Substitutions in a minibinder against the Ash1 SET domain

The target is the SET domain of the histone-lysine N-methyltransferase Ash1 from Drosophila melanogaster.

Target sequence: PGVERFMTADKGWGVRTKLPIAKGTYILEYVGEVVTEKEFKQRMASIYLNDTHHYCLHLDGGLVIDGQRMGSDCRFVNHSCEPNCEMQKWSVNGLSRMVLFAKRAIEEGEELTYDYN

Starting binder sequence: MRITVRILVDASAFIKNERDRELFEQAAASFLYRLGEAIKEAIGDPNLKKYGEVDRIGEDEYRLTLEVYEEEN

Here is the predicted structure of the unmutated complex.
């Protein structure tokens, strides 16, 4: 709700906040189809072959959240080695979810980032 | 080491529709994250890991679980 996509100078799309965000705030969930790594590789070699950008998030247990055809703005959040956000695996209503939390207070207009590694 | 916190919440006074439920679940997750950070601070080990669960266990009843733990070797 308080975030928006924008075109960065050098990384393509990114996500920034329109309002200050307090440390610890639940910001976004990385939404997509949960598939096996094998299935995702098959999709990459077929229906996604010509896609310019690839949106996925690797989970434990050989699973991947495939954000290519179904997803949230979380898929546009860029990497930083000194991030202001943290991606964590949590359980919500019995389902494993990947959730982006504010790792520190984030100022209005600041780009959201997390460490992809 | 593993510390587990479980909290039972009756949210029936707050939840009137599905948007309220979404907001409650997000607020609960934020609360667990902050509680985890406070526990790490109290122990004095910023490298401890956190894991949270927000589970609906009744119509407007929730069980929140936070684990704070050392990463396995």
């Amino acid at each position: 709700p308080g975030v928006e996509r924008f075109m960065t100078a050098d990384k393509g799309w990114g996500v920034r906040t329109k309002l200050p965000i307090a440390k610890g705030t639940y910001i976004l969930e990385y939404v997509g189809e949960v598939v096996t790594e094998k299935e995702f590789k098959q999709r990459m070699a077929s229906i996604y072959l010509n896609d310019t950008h690839h949106y996925c998030l690797h989970l434990d247990g050989g699973l991947v959240i495939d954000g290519q055809r179904m997803g949230s703005d979380c898929r546009f959040v860029n990497h930083s080695c000194e991030p202001n956000c943290e991606m964590q695996k949590w359980s919500v209503n019995g389902l494993s979810r990947m959730v982006l939390f504010a790792k520190r207070a984030i100022e209005e207009g600041e780009e959201l980032t997390y460490d992809y590694n | 080491m593993r510390i587990t916190v479980r909290i039972l919440v009756d949210a029936s006074a707050f939840i009137k529709n599905e948007r309220d439920r979404e907001l409650f679940e997000q607020a609960a997750a934020s609360f667990l994250y902050r509680l985890g950070e406070a526990i790490k601070e109290a122990i004095g080990d910023p490298n401890l890991k956190k894991y949270g669960e927000v589970d609906r266990i009744g119509e407007d009843e929730y069980r929140l679980t936070l684990e704070v733990y050392e990463e396995e070797n």

Every structure and every effect on binding here is a computational prediction, not a measurement.

Q: The first step puts p.Glu53Ala in the binder's second strand. How does this variant stack up against the parent, meaning the best design so far?

A: Roughly level in predicted binding, so the parent stays. Glu53 rests against target Ser91, while the shorter alanine only grazes Ser91 and Trp90. Binder Asp55 gains hydrogen bonds to the target backbone at Asn93 and Gly94, which may offset the lost packing.

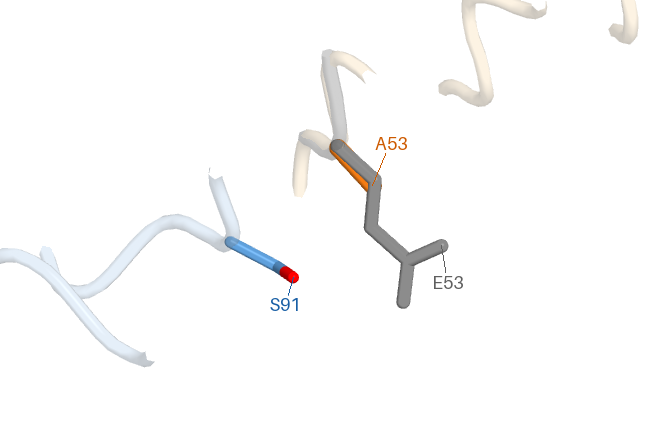
The p.Glu53Ala substitution beside target Ser91, with the old side chain gray, the new one orange and the target blue. In every panel, a dashed line is a polar contact in that particular model; the text follows the consensus of the predictions, so the two can differ.

Q: Does p.Val54Ile, next along that strand, reduce affinity?

A: No, predicted affinity rises, and Ile54 is carried forward. Both residues pair with target Ser91 and Asn93 through backbone hydrogen bonds, so the contacts do not explain the gain. Isoleucine shares valine's preference for strands and may bury a little more nonpolar surface.

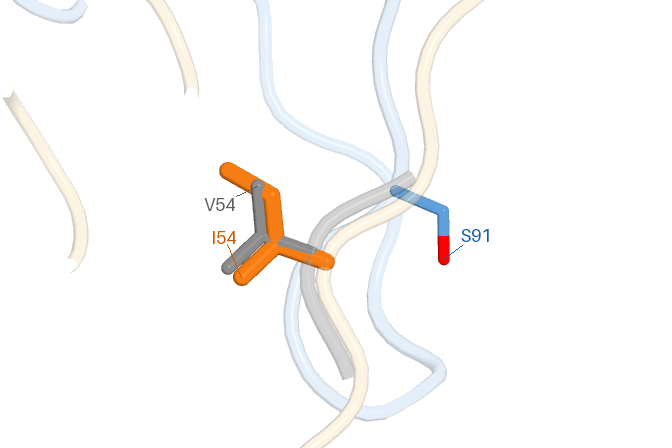
The p.Val54Ile substitution beside target Ser91.

Q: If p.Ala29Ile went into the first helix, with p.Ile54Met and p.Arg56Met in the strand, would the complex be more or less stable?

A: Less stable, by prediction, and the parent stands. Ile29 touches target Tyr26, Trp90 and Phe101 as alanine does, and both methionines keep their backbone bonds. Binder Glu25 gains a salt bridge to target Arg97, but binder Ser30 and Arg34 lose their hydrogen bonds to the target. Extra bulk at 29 may displace the helix, though no substitution is tested alone.

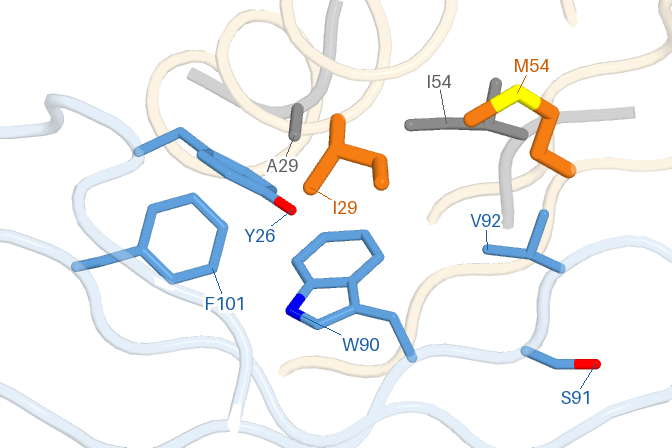
The p.Ala29Ile and p.Ile54Met substitutions with target Tyr26, Trp90, Ser91, Val92 and Phe101.

Q: A colleague thinks that p.Ser30Thr and p.Tyr33Asn in the helix, with p.Tyr51His in the strand, weaken binding. Is that true?

A: No, predicted binding is stronger, and all three enter the parent. Thr30 keeps serine's hydrogen bond to the backbone of target Tyr26 and adds packing against Thr25. Tyr33 lies against target Gly24, Gln88, Trp90 and Phe101 and bonds to Glu86; the smaller Asn33 still touches Phe101 but hydrogen bonds to Gln88 and the Gly24 backbone. His51 retains contact with target Trp90 and adds a bond to the Lys89 backbone.

Elsewhere, binder Ile54 now meets target Trp90, and binder Asp55 bonds to the backbone of target Asn93. Compact polar side chains seem to suit the target's exposed backbone, but the credit belongs to the set.

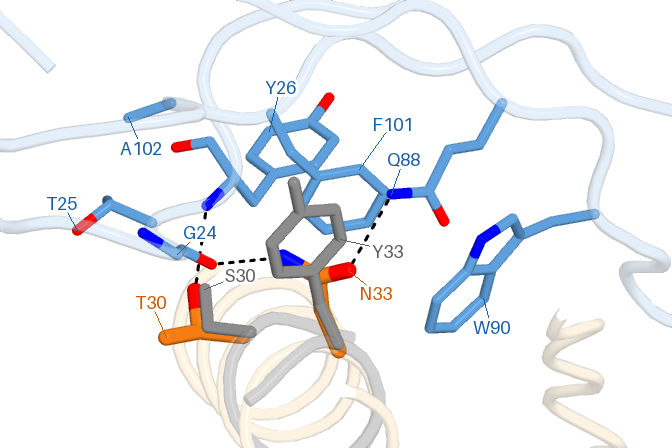
The p.Tyr33Asn and p.Ser30Thr substitutions with target Gly24, Thr25, Tyr26, Gln88, Trp90 and Phe101.

Q: Could p.Leu32Tyr, p.Asn33Asp and p.Arg34His, all in the helix, give a tighter hold?

A: No, the predicted hold is far looser, and they are dropped. In the parent, Leu32 touches target Trp90, Asn33 bonds to target Gly24 and Gln88, and Arg34 bonds to target Lys23 and Thr25. The variant cannot be placed reliably, so its contacts are unknown. Aspartate lacks asparagine's hydrogen bond donor, histidine lacks arginine's reach and tyrosine adds bulk; any of these could contribute.

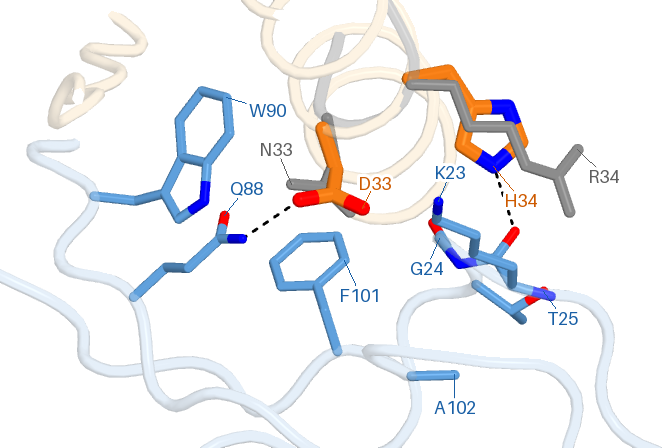
The p.Asn33Asp and p.Arg34His substitutions with target Lys23, Gly24, Thr25 and Gln88.

Q: How does p.Leu32Ile alter the way the binder recognises the target?

A: Predicted recognition improves, and Ile32 is kept. Both isomers lean from the helix onto target Trp90. Branching nearer the backbone may fit that ring better, but the contacts show no difference.

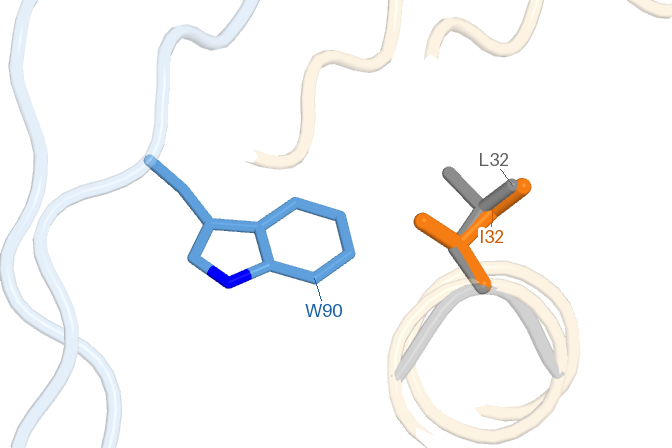
The p.Leu32Ile substitution beside target Trp90.

Q: How does a helix carrying p.Gln26Ile, p.Thr30Ser and p.Asn33Tyr compare with the parent?

A: Far behind in predicted binding, so the parent remains. Binder Ile26 touches target Tyr26 as glutamine does, though binder Ala29 loses that contact. Ser30 keeps its hydrogen bond but loses the packing against target Thr25. Tyr33 trades the bonds to target Gly24 and Gln88 for packing and a bond to Glu86. That glutamate also gains a salt bridge with binder Lys50 and a like-charged neighbour in binder Glu37. Undoing the Thr30 and Asn33 contacts is a plausible cause.

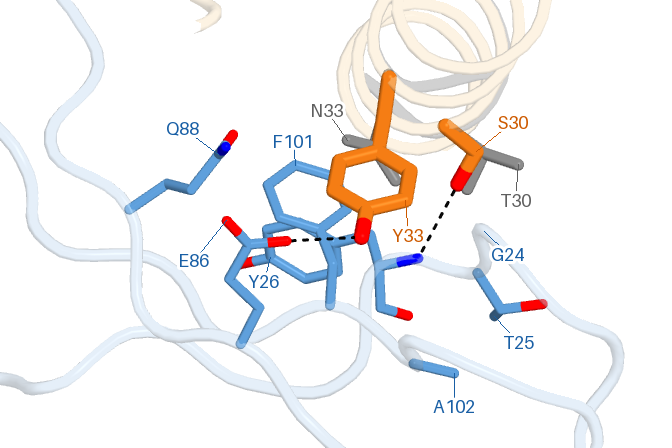
The p.Asn33Tyr and p.Thr30Ser substitutions with target Gly24, Thr25, Tyr26, Glu86 and Gln88.

Q: Does p.Ile54Asn lower the binder's affinity?

A: Yes, predicted affinity falls, and Ile54 stays. Asparagine preserves the backbone pairing with target Ser91 and Asn93 and still touches Trp90. The likely difference is chemical: a polar amide is a poorer partner for that ring than a hydrocarbon, and asparagine is less at home in a strand.

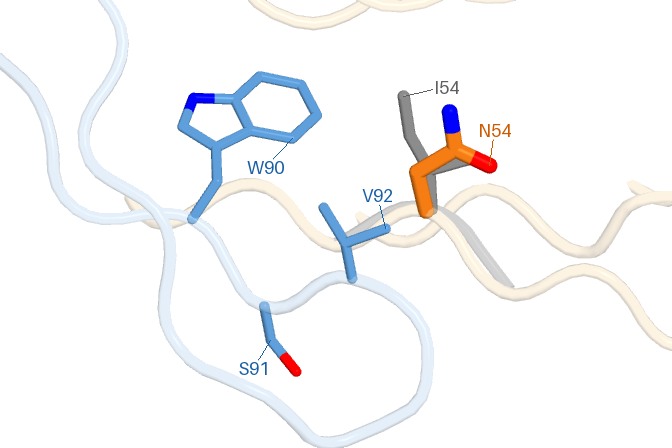
The p.Ile54Asn substitution with target Trp90, Ser91 and Val92.

Q: With p.Ala13Pro in a binder loop, plus p.Thr30Ser and p.Asn33Tyr, would the complex gain or lose stability?

A: It is predicted to be much less stable, and none is kept. Neither residue at 13 makes lasting contact with the target. Ser30 again gives up target Thr25, and Tyr33 again bonds to target Glu86 in place of Gly24 and Gln88. Two large losses sharing this pair cast suspicion on it, without separating its members.

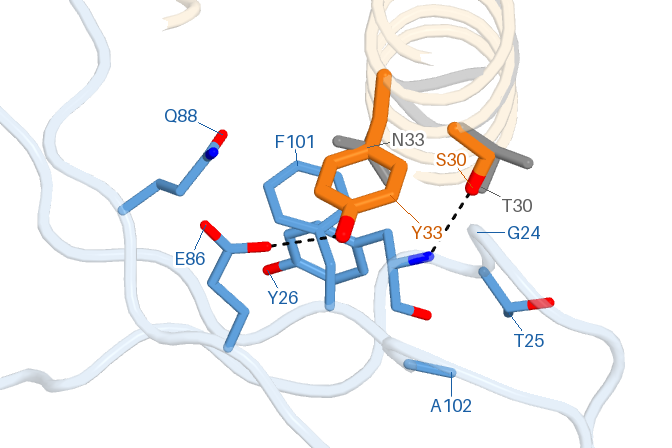
The p.Asn33Tyr and p.Thr30Ser substitutions with target Gly24, Thr25, Glu86, Gln88 and Phe101.

Q: My colleague expects the p.Glu53Ile variant to bind more poorly than the parent. Would you agree?

A: No, predicted binding is comparable, and the parent is unchanged. Either side chain rests against target Ser91, while binder His51 exchanges its packing against target Trp90 for a hydrogen bond to Ser91. The charge at 53 appears dispensable.

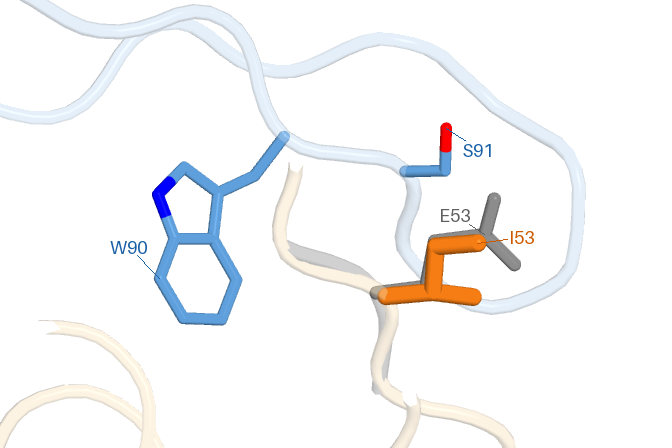
The p.Glu53Ile substitution with target Trp90 and Ser91.

Q: Could p.Asn33Tyr, with p.Lys50Met and p.His51Tyr in the strand, tighten the hold?

A: No, the modelled hold is much looser, so the set is discarded. Met50 settles against target Gln88, which lysine only brushes, and both tyrosines lie against target Trp90. Yet position 33 loses its bonds to target Gly24 and Gln88, and position 51 its bond to the target Lys89 backbone. Tyr33 bonds to target Glu86, which binder Glu37 again approaches. Added packing apparently cannot make up for these changes, even with Thr30 present.

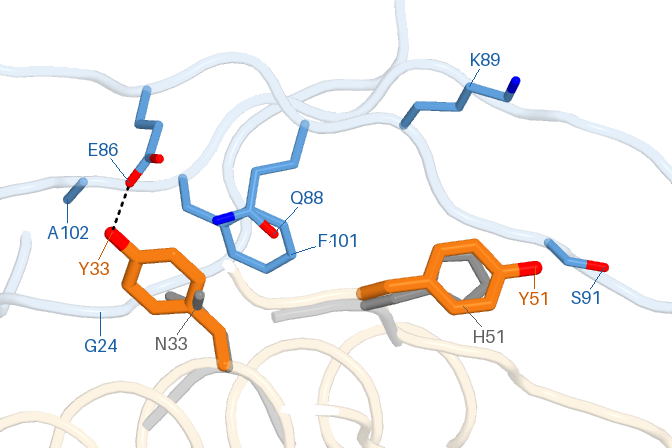
The p.Asn33Tyr and p.His51Tyr substitutions with target Gly24, Glu86, Gln88, Lys89 and Ser91.

Q: What does p.Gln26Gly, in the helix, do to recognition?

A: Predicted recognition is about the same, and Gln26 stays. Glutamine lies against target Tyr26, whereas glycine hardly reaches it, suggesting that this contact contributes little.

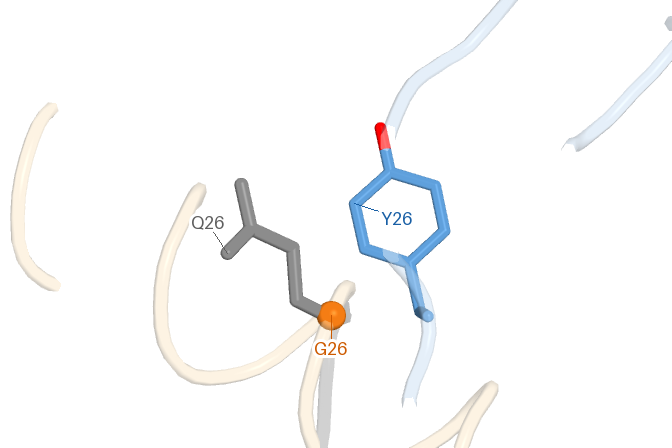
The binder's p.Gln26Gly substitution beside target Tyr26.

Q: Where does the p.Thr30Ile variant stand against the parent?

A: Far behind in predicted binding, so Thr30 remains. Threonine touches target Thr25 and bonds to the Tyr26 backbone; with isoleucine, no dependable bound arrangement emerges. Both residues branch near the backbone, so the missing hydroxyl, the added bulk or both are probably responsible.

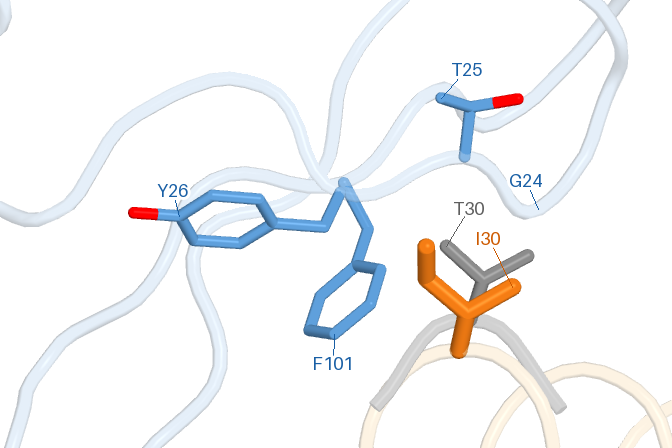
The p.Thr30Ile substitution with target Gly24, Thr25, Tyr26 and Phe101.

Q: Does p.Glu53Ala, made in the present parent, reduce affinity?

A: No, computed affinity increases, and Ala53 joins the parent. Both residues sit against target Ser91, so the contacts offer no clear reason. In the first step this substitution is neutral and alanine only grazes the target, which suggests that its value depends on the surrounding residues.

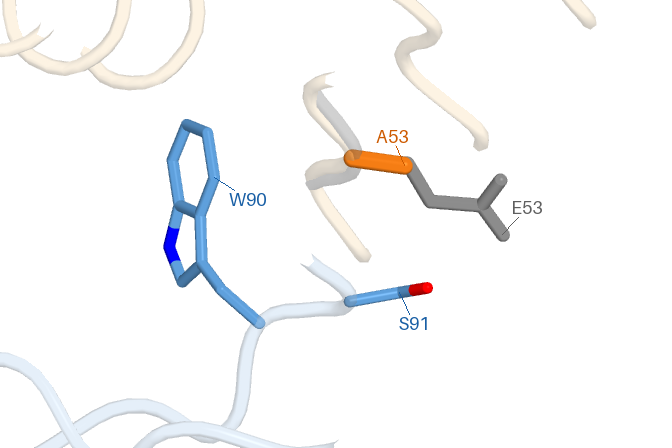
The p.Glu53Ala substitution with target Trp90 and Ser91.

Q: If p.His51Tyr went in alone, would the complex be more or less stable?

A: Less stable in the prediction, and His51 is retained. In this background both rings lie against target Ser91, leaving the loss unexplained by contacts. The step does isolate a preference for histidine, perhaps because it is smaller.

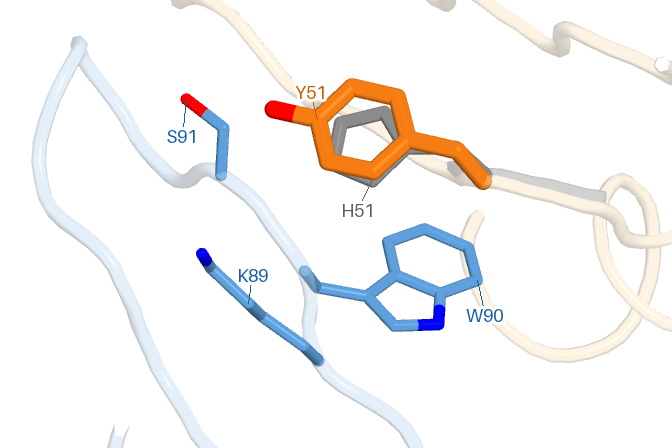
The p.His51Tyr substitution with target Lys89, Trp90 and Ser91.

Q: Is it true, as my colleague suspects, that p.Arg34Lys, p.Gly52Ala and p.Ala53Ile together weaken binding?

A: Yes, predicted binding is far weaker, and the parent stands. Lys34 still touches target Gly24 but loses arginine's hydrogen bonds to Thr25 and the Lys23 backbone. Ala52 keeps the backbone pairing with target Ser91 and adds contact with Trp90, while binder Ile53 still meets Ser91. Positive charge alone may not replace arginine's several donors, or the new methyl at 52 may crowd the ring.

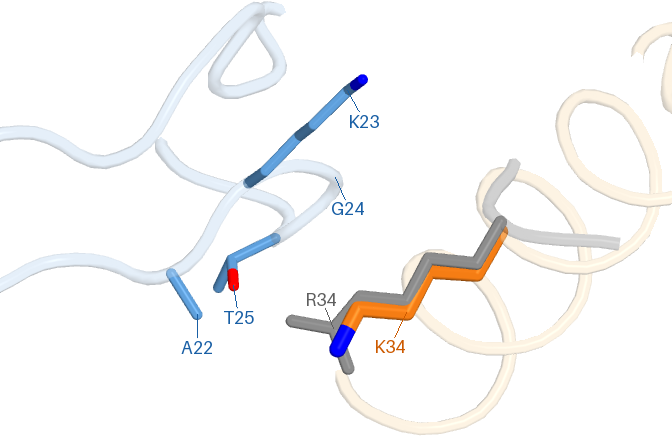
The p.Arg34Lys substitution with target Ala22, Lys23, Gly24 and Thr25.

Q: Could p.Ile54Trp give the binder a firmer grip?

A: No, the expected grip is similar, and Ile54 stays. Tryptophan keeps the backbone bonds and the contact with target Trp90, and also reaches Val92. Binder His51 gains a bond to target Ser91, while binder Ala29 loses touch with target Tyr26. There seems to be room for a large ring, without net benefit.

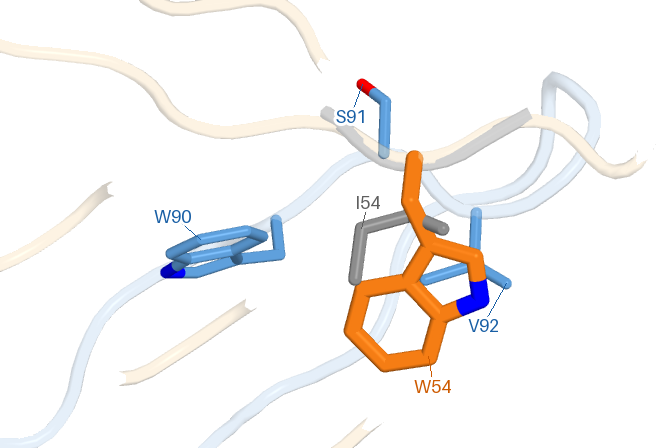
The p.Ile54Trp substitution with target Trp90, Ser91 and Val92.

The best design overall carries p.Ser30Thr, p.Leu32Ile, p.Tyr33Asn, p.Tyr51His, p.Glu53Ala and p.Val54Ile. It is predicted to bind far better than the start, with a confidently modelled interface.

Final binder sequence: MRITVRILVDASAFIKNERDRELFEQAAATFINRLGEAIKEAIGDPNLKKHGAIDRIGEDEYRLTLEVYEEEN

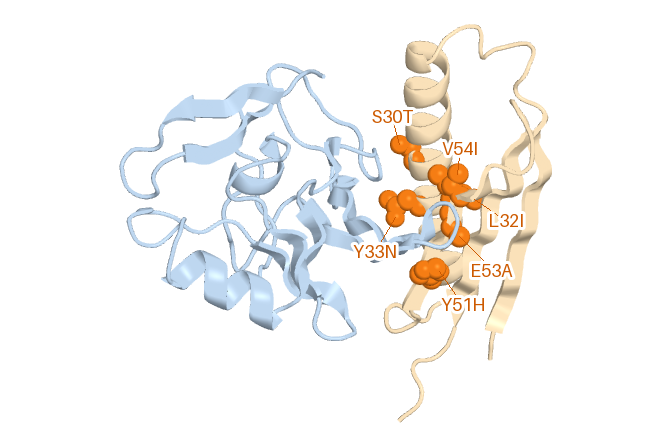
The whole final complex, with the target pale blue, the binder pale orange and side chains that differ from the start as orange spheres.

The predictions favor a binder whose helix hydrogen bonds to the target loop from Lys23 to Tyr26, while its strand pairs with the target backbone at Ser91 and Asn93. On the helix, they favor a small hydroxyl-bearing threonine at 30 and a nonpolar isoleucine at 32 against target Trp90. They also favor a small alanine at 29, a short asparagine amide at 33 and a long, hydrogen-bonding arginine at 34, although these three preferences rest on combined substitutions.

On the strand, binder Gly52, Ile54 and Arg56 supply backbone bonds, and Asp55 bonds to the backbone of target Asn93. The predictions favor histidine at 51, alanine at 53 once the other changes are present, and a sizeable hydrophobic residue at 54. They disfavor isoleucine at 30, tyrosine at 51, asparagine at 54, and every tested combination that replaces Asn33 or Arg34. Above all, they argue against giving up hydrogen bonds to the target's backbone in exchange for bulkier packing.